# Minibinder variants against a Bacillaceae YciI family protein

Target, a YciI family protein: MAYFAAILEMKQKELNDLYRPQHLEFLKQLEKEGKVYKKGPFLDGSGGLVIYIADNYDEAKLLAEQDPYIIYGVRSLDLRQWGIV

Starting binder, 94 residues: DDEEKIKEIEEEFLELVKELAEEDFPDLEKAKDKKELRRVVREYLREMRKIHKEFQRKLKALDSSRARKALAKMADVFGGLHLGVLKLYRARLR

The site is mostly helical. On the target, Leu15, Leu18, Tyr19, Phe26, Leu62, Ile71 and Tyr72 offer nonpolar surface, alongside polar residues such as Gln22, Glu33 and Gln66. The binder meets this surface with helices 2 and 3.

All structures and binding outcomes here come from computation, not from measurement. Each variant is built on the parent, the best design so far, and compared with it. Replacements are always in the binder.

## 1. V40I+R49K+L71I

Binder Arg49 rests against target Ile71 and binder Leu71 against target Leu18, while Val40 has no stable contact. The variant scores below the parent and is dropped. It cannot be placed reliably on the target, so its contacts are unknown and none of these conservative replacements can be singled out.

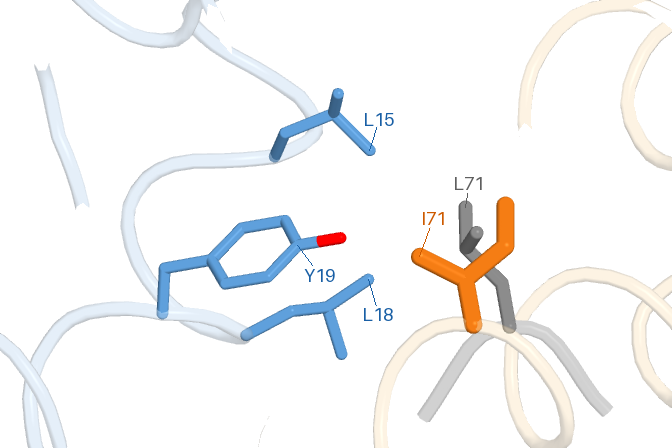
L71I, with the old side chain in gray, the new one in orange, and target Leu15, Leu18 and Tyr19 in blue. These views use one predicted model apiece and draw its polar contacts as dashes; the text counts only contacts that most of the models share.

## 2. L45Q+R49Y+D76E

Binder Leu45 lies against target Glu65, Gln66 and Ile71, Arg49 also meets target Ile71, and Asp76 grazes target Gln22. The result is a large predicted loss, with no dependable binding geometry. Polar glutamine may suit the leucine's packing role poorly, but the other replacements could matter as much.

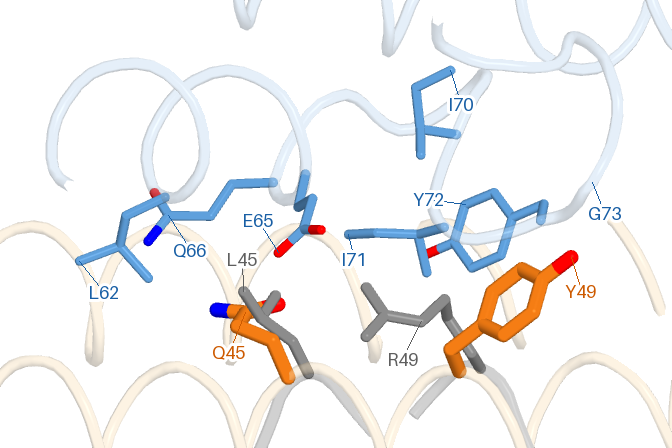
L45Q+R49Y beside target Leu62, Glu65, Gln66, Ile71 and Tyr72.

## 3. A75N

Ala75, on helix 3, nestles against target Leu18 and Tyr19, and its backbone hydrogen-bonds to target Gln22. The variant is far inferior by the score, and the parent stands. The prediction settles on no clear placement. Asparagine is probably too large, and perhaps too polar, for a space that holds a methyl group.

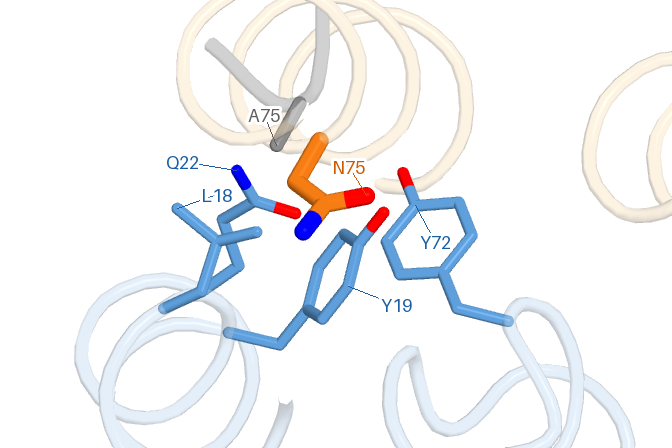
A75N laid onto the parent's pose, with target Leu18, Tyr19, Gln22 and Tyr72.

## 4. Q56L

Gln56, on helix 2, hydrogen-bonds to target Tyr19 and to the backbone of target Tyr72. Replacing it gives a predicted gain, and this variant becomes the parent.

Leu56 only brushes target Leu15. Elsewhere, binder Met48 reaches target Tyr72, Val41 reaches target Gln66, and Arg68 bonds to the backbone of target Glu14, while the salt bridge from Arg38 to target Glu59 is among the contacts lost. Interface hydrogen bonds must repay the cost of shedding water, so a nonpolar side chain may be the cheaper fit here.

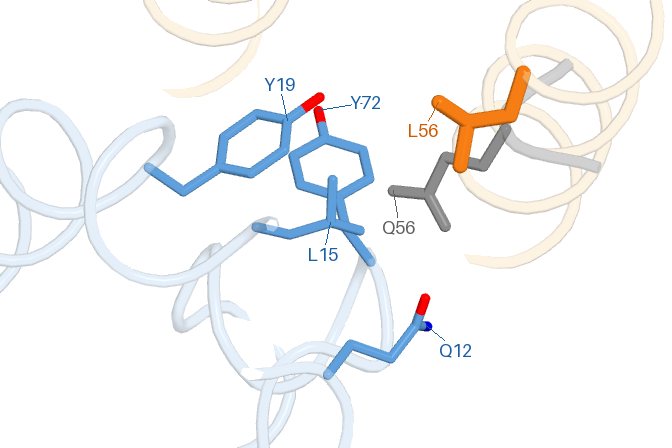
Q56L with target Gln12, Leu15, Tyr19 and Tyr72.

## 5. R49N+Y89F

In this parent, Arg49 touches target Ile71 and hydrogen-bonds to the backbone of target Ile70 and Ile71. Binder Tyr89 meets target Leu62 and Gln66. The variant scores below the parent and is not kept.

Asn49 retains only the backbone bond to target Ile71, and Phe89 only the contact with target Leu62. The cost could come from the shorter, uncharged residue at 49, the missing hydroxyl at 89, or both.

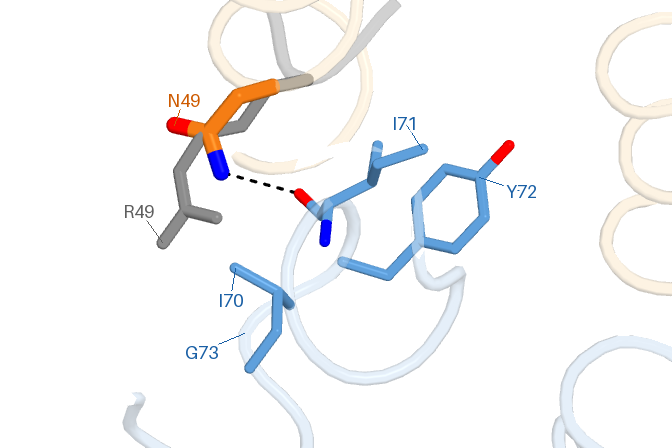
R49N near target Ile70, Ile71, Tyr72 and Gly73.

## 6. L71I

Binder Leu71, which leans on target Leu18 from helix 3, is now replaced alone. The predicted loss is large. The isoleucine just grazes target Leu15, the binder shifts, and its Val41 lets go of target Leu62 and Gln66. Isoleucine matches leucine in size but branches closer to the backbone, which suggests that shape matters here beyond hydrophobicity.

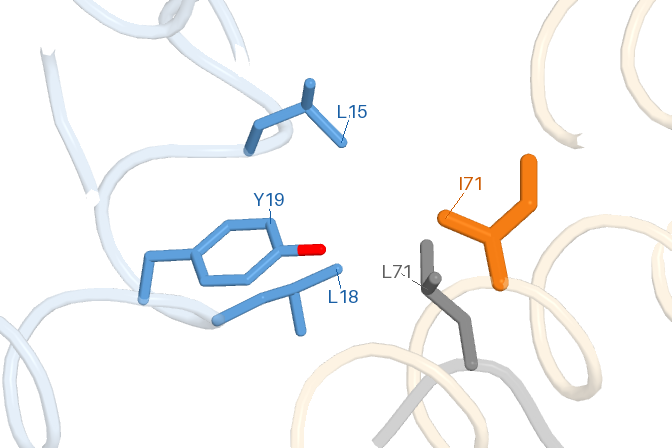
L71I alongside target Leu15, Leu18 and Tyr19.

## 7. L71K+A75E

Binder Leu71 and Ala75 together cover target Leu18, and Ala75 also contacts target Tyr19 and Gln22. This variant scores far below the parent, and no trustworthy complex emerges. Burying charges against a largely nonpolar patch is likely to be costly, although the two replacements cannot be separated.

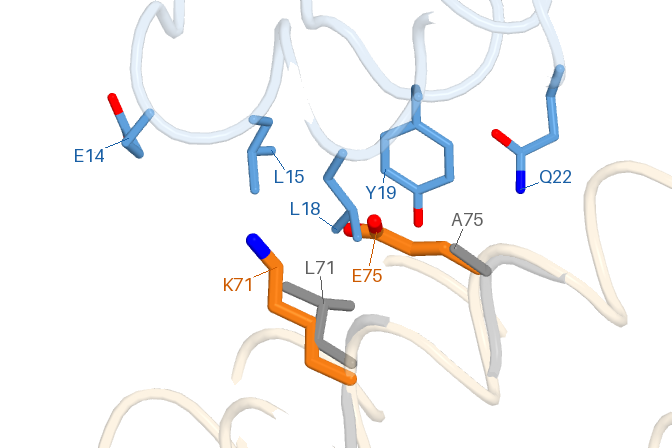
L71K+A75E laid onto the parent's pose, with target Glu14, Leu15, Leu18, Tyr19 and Gln22.

## 8. R49L

Arg49, on helix 2, supplies backbone hydrogen bonds to target Ile70 and Ile71 and lies along the latter. With leucine there, the design is far inferior by the score, and its position on the target is uncertain. Despite the neighboring isoleucines, this spot seems to prefer a long side chain with a polar or positive tip, perhaps because target backbone carbonyls lie close by.

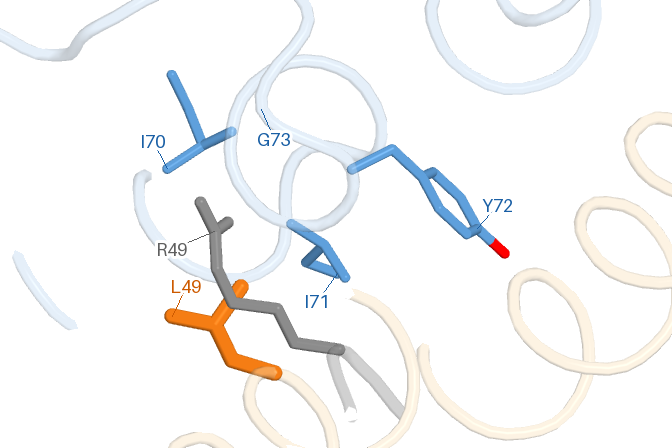
R49L with target Ile70, Ile71, Tyr72 and Gly73.

## 9. A75M

Methionine replaces the alanine that sits against target Leu18 and Tyr19. A large predicted loss follows. Met75 touches the same two residues, but the backbone bond to target Gln22 is absent and distant contacts rearrange. Since both asparagine and nonpolar methionine do badly, size is the likeliest shared problem: extra bulk may hold helix 3 away from the target.

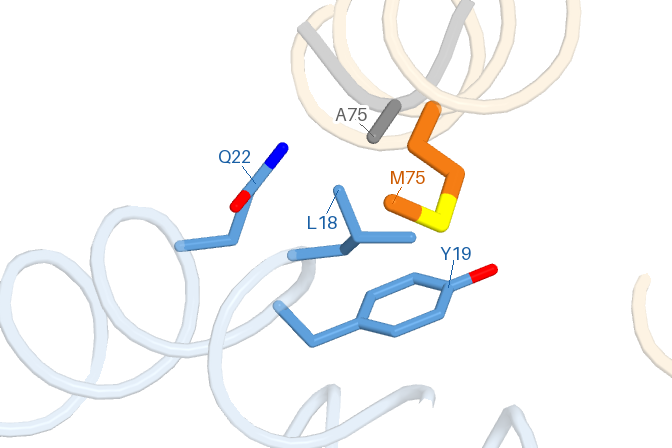
A75M beside target Leu18, Tyr19 and Gln22.

## 10. L45A

Leu45, on helix 2, spans target Glu65, Gln66 and Ile71. The variant is inferior by the score, so the parent still carries Q56L alone. Ala45 keeps only a faint contact with target Ile71, and binder Val41 loses target Leu62. Alanine favors helices, so lost packing is a more plausible cause than a disrupted helix.

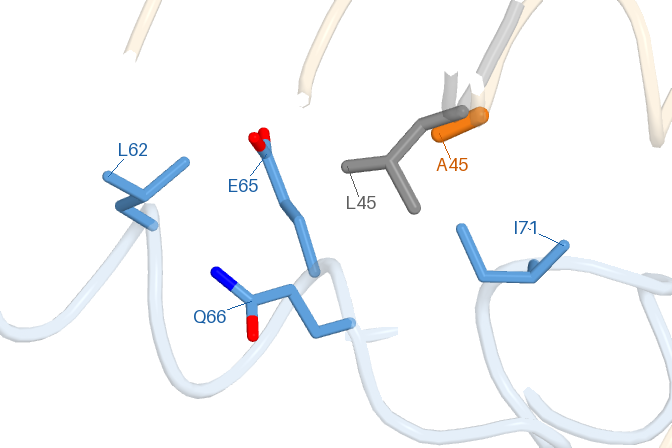
L45A with target Leu62, Glu65, Gln66 and Ile71.

## 11. R49K+K87F

Binder Arg49 bonds to the backbone of target Ile70 and Ile71, and Lys87, on helix 3, touches target Gln29. The variant scores above the parent, and both replacements are carried forward.

Lys49 only skims target Ile71, and Phe87 has no persistent partner. Binder Arg38 regains its salt bridge to target Glu59 and Lys60 its hydrogen bond to target Gln12, while other contacts drop out. The local contacts do not explain the gain, and neither replacement can take sole credit. The arginine's hydrogen bonds do appear dispensable in this combination.

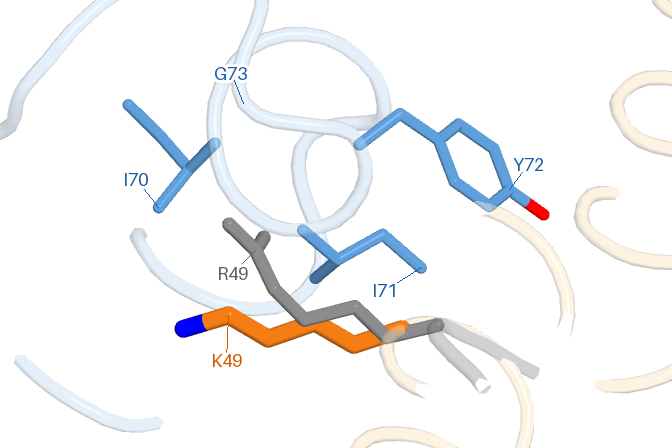
R49K next to target Ile70, Ile71, Tyr72 and Gly73.

## 12. E8K+I9L+G80N

Glu8 and Ile9, on helix 1, make no lasting contact with the target, and Gly80, on helix 3, lightly touches target Gln22. The variant is superior by the score and becomes the parent.

Asn80 hydrogen-bonds to target Gln22, and binder Met48 picks up target Ile71, while Lys8 and Leu9 remain off the interface. The new bond is a plausible source of the gain, as is removing a flexible glycine from a helix, but effects from helix 1 cannot be excluded.

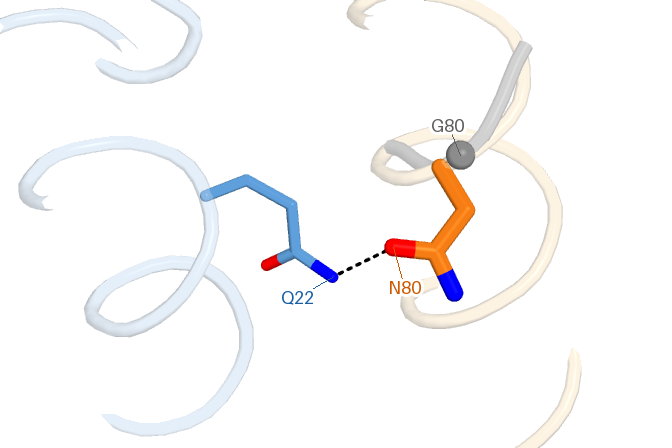
G80N with target Gln22.

## 13. F78L

Phe78, on helix 3, lies against target Tyr19 and Tyr72, and its backbone hydrogen-bonds to the latter. The replacement brings a large predicted loss. Leu78 touches only target Tyr72, and binder Asn80 loses its bond to target Gln22. A broad aromatic ring can apparently bridge the two tyrosines in a way that leucine cannot.

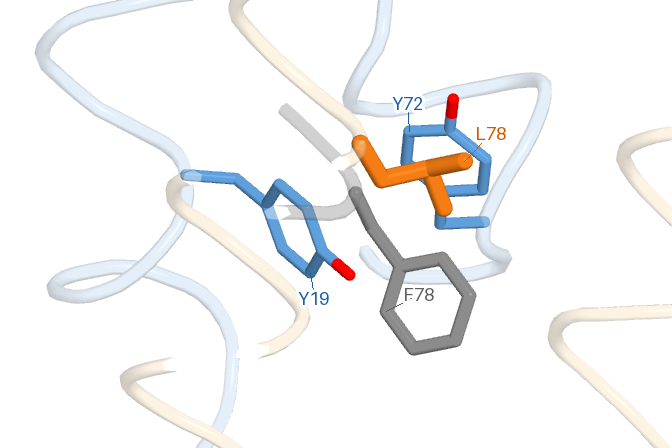
F78L with target Tyr19 and Tyr72.

## 14. L56I+L83D

Binder Leu56 contacts target Leu15, and Leu83 sits among target Gln22, Glu25 and Phe26. The variant scores far below the parent and has no reliable docked arrangement. Aspartate would put a negative charge beside a glutamate and a nonpolar ring, which makes it a natural suspect, though the altered branching at 56 may contribute.

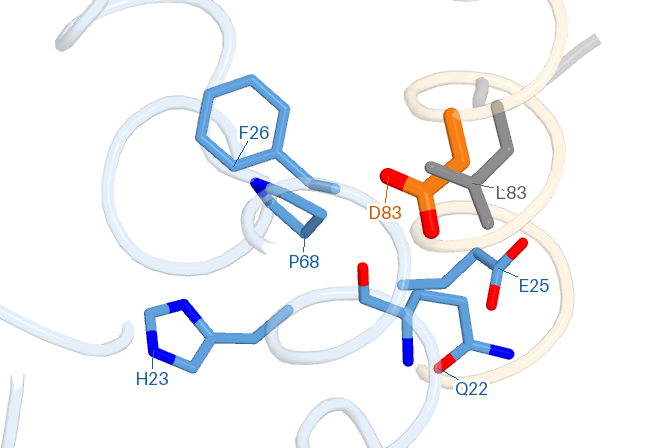
L83D laid onto the parent's pose, with target Gln22, His23, Glu25, Phe26 and Pro68.

## 15. L56A

Leu56, the binder's helix 2 contact with target Leu15, is trimmed to alanine. The result is far inferior by the score. Ala56 makes no steady contact, and although some new ones form elsewhere, binder Val41, Leu45 and Met48 each lose a partner. Read with Q56L, this suggests that removing polarity is not enough and that leucine's bulk helps seat helix 2.

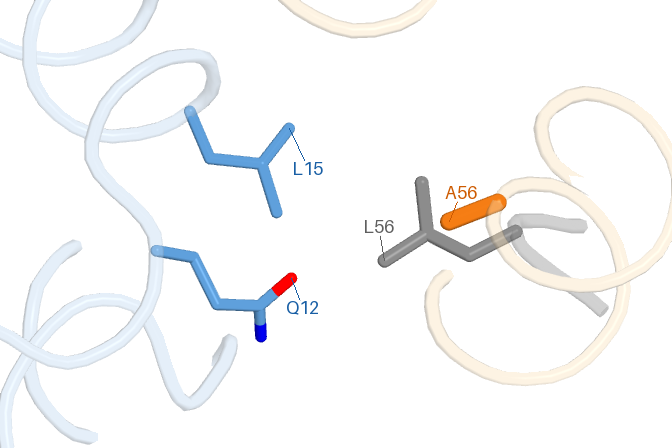
L56A near target Gln12 and Leu15.

## 16. H52Q+H82F+R90V

Binder His52 hydrogen-bonds to target Tyr19 and touches both it and target Tyr72. Binder His82 bonds to the backbone of target Gln66 amid target Pro68, Ile71 and Tyr72. Binder Arg90 lies along target Leu30, forms a salt bridge with target Glu33 and bonds to target Gln66.

The predicted loss is large, and the variant cannot be positioned with confidence. Phenylalanine and valine side chains cannot make those polar bonds, and glutamine lacks the histidine ring, so any of the three could be responsible.

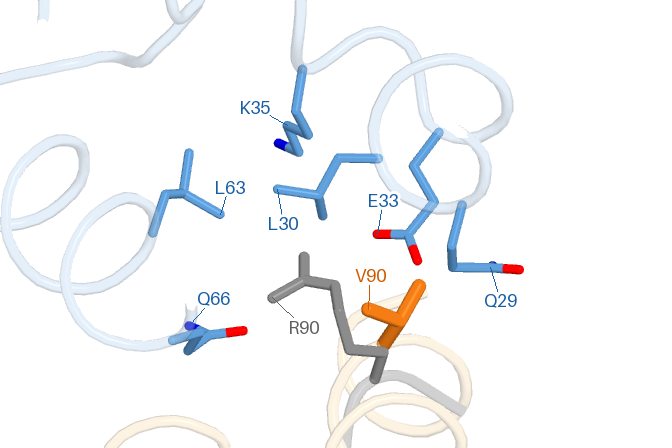
R90V laid onto the parent's pose, with target Gln29, Leu30, Glu33 and Gln66.

## 17. F87Y

In the current parent, Phe87 touches target Gln29. The variant scores about level with the parent, which is retained. Tyr87 has no consistent target contact, suggesting a peripheral position where an added hydroxyl matters little.

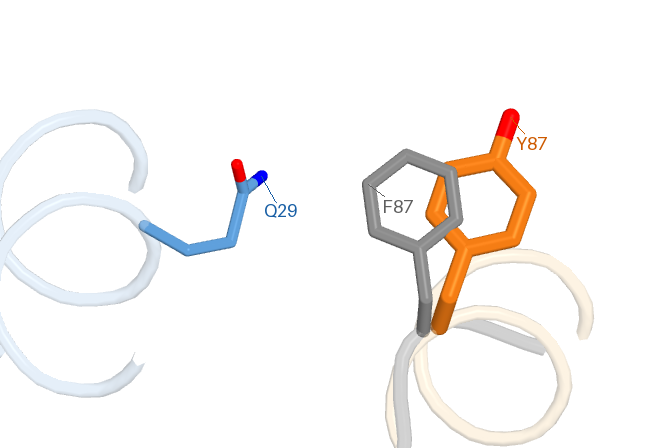
F87Y beside target Gln29.

## 18. R42L+K49R+Y89W

Binder Arg42, Lys49 and Tyr89 touch target Leu62, Ile71 and Gln66, respectively. The variant scores far below the parent and is set aside.

Each new residue keeps its predecessor's partner, and Trp89 adds target Leu62, but binder Val41, Leu45 and Met48 lose contacts. The bulky tryptophan may disturb the seating of helix 2, though its effect is not isolated.

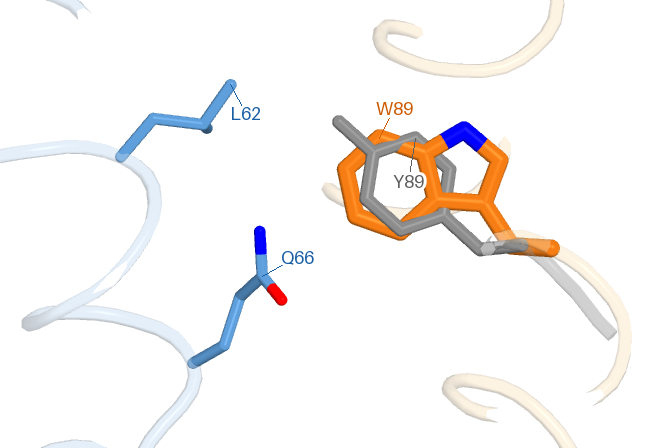
Y89W with target Leu62 and Gln66.

## The resulting design and what the target wants

The best design is variant 12, which carries E8K+I9L+R49K+Q56L+G80N+K87F. It scores far above the start, and its interface is predicted with confidence.

Final sequence: DDEEKIKKLEEEFLELVKELAEEDFPDLEKAKDKKELRRVVREYLREMKKIHKEFLRKLKALDSSRARKALAKMADVFGNLHLGVLFLYRARLR

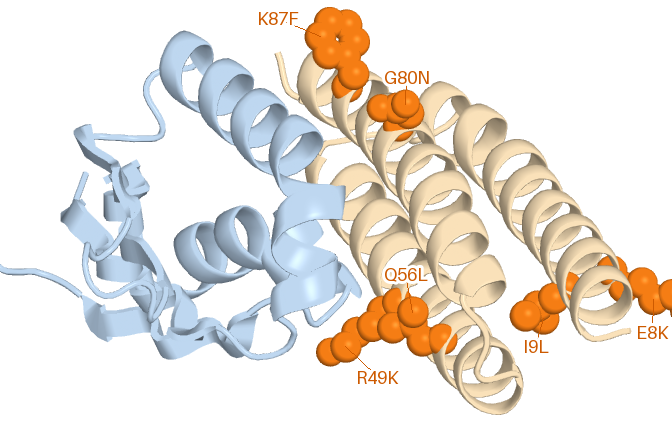
The final complex, with the target in pale blue, the binder in pale orange, and side chains that differ from the start as orange spheres.

The predictions favor a closely fitted nonpolar face on helix 3: leucine at binder position 71 against target Leu15 and Leu18, alanine at 75 against target Leu18 and Tyr19, and phenylalanine at 78 across target Tyr19 and Tyr72. On helix 2, they favor leucine at 45 by target Ile71 and leucine at 56 by target Leu15. Each preference is backed by a single replacement. Position 49 appears to suit a long, positively charged side chain, with lysine in the best design.

Other preferences rest on modelled contacts and combined replacements, so they are less certain. Binder His52, Asn80, His82 and Arg90 supply polar bonds to target Tyr19, Gln22, Gln66 and Glu33, respectively, and binder Leu83 covers target Phe26. Position 87 accepts either phenylalanine or tyrosine.

The predictions disfavor enlarging binder Ala75, shrinking Leu45, Leu56 or Phe78, and placing isoleucine at 71 or leucine at 49. They probably also disfavor charges at 71, 75 and 83. At this site, they reward side chains of matching size and shape more than hydrophobicity alone.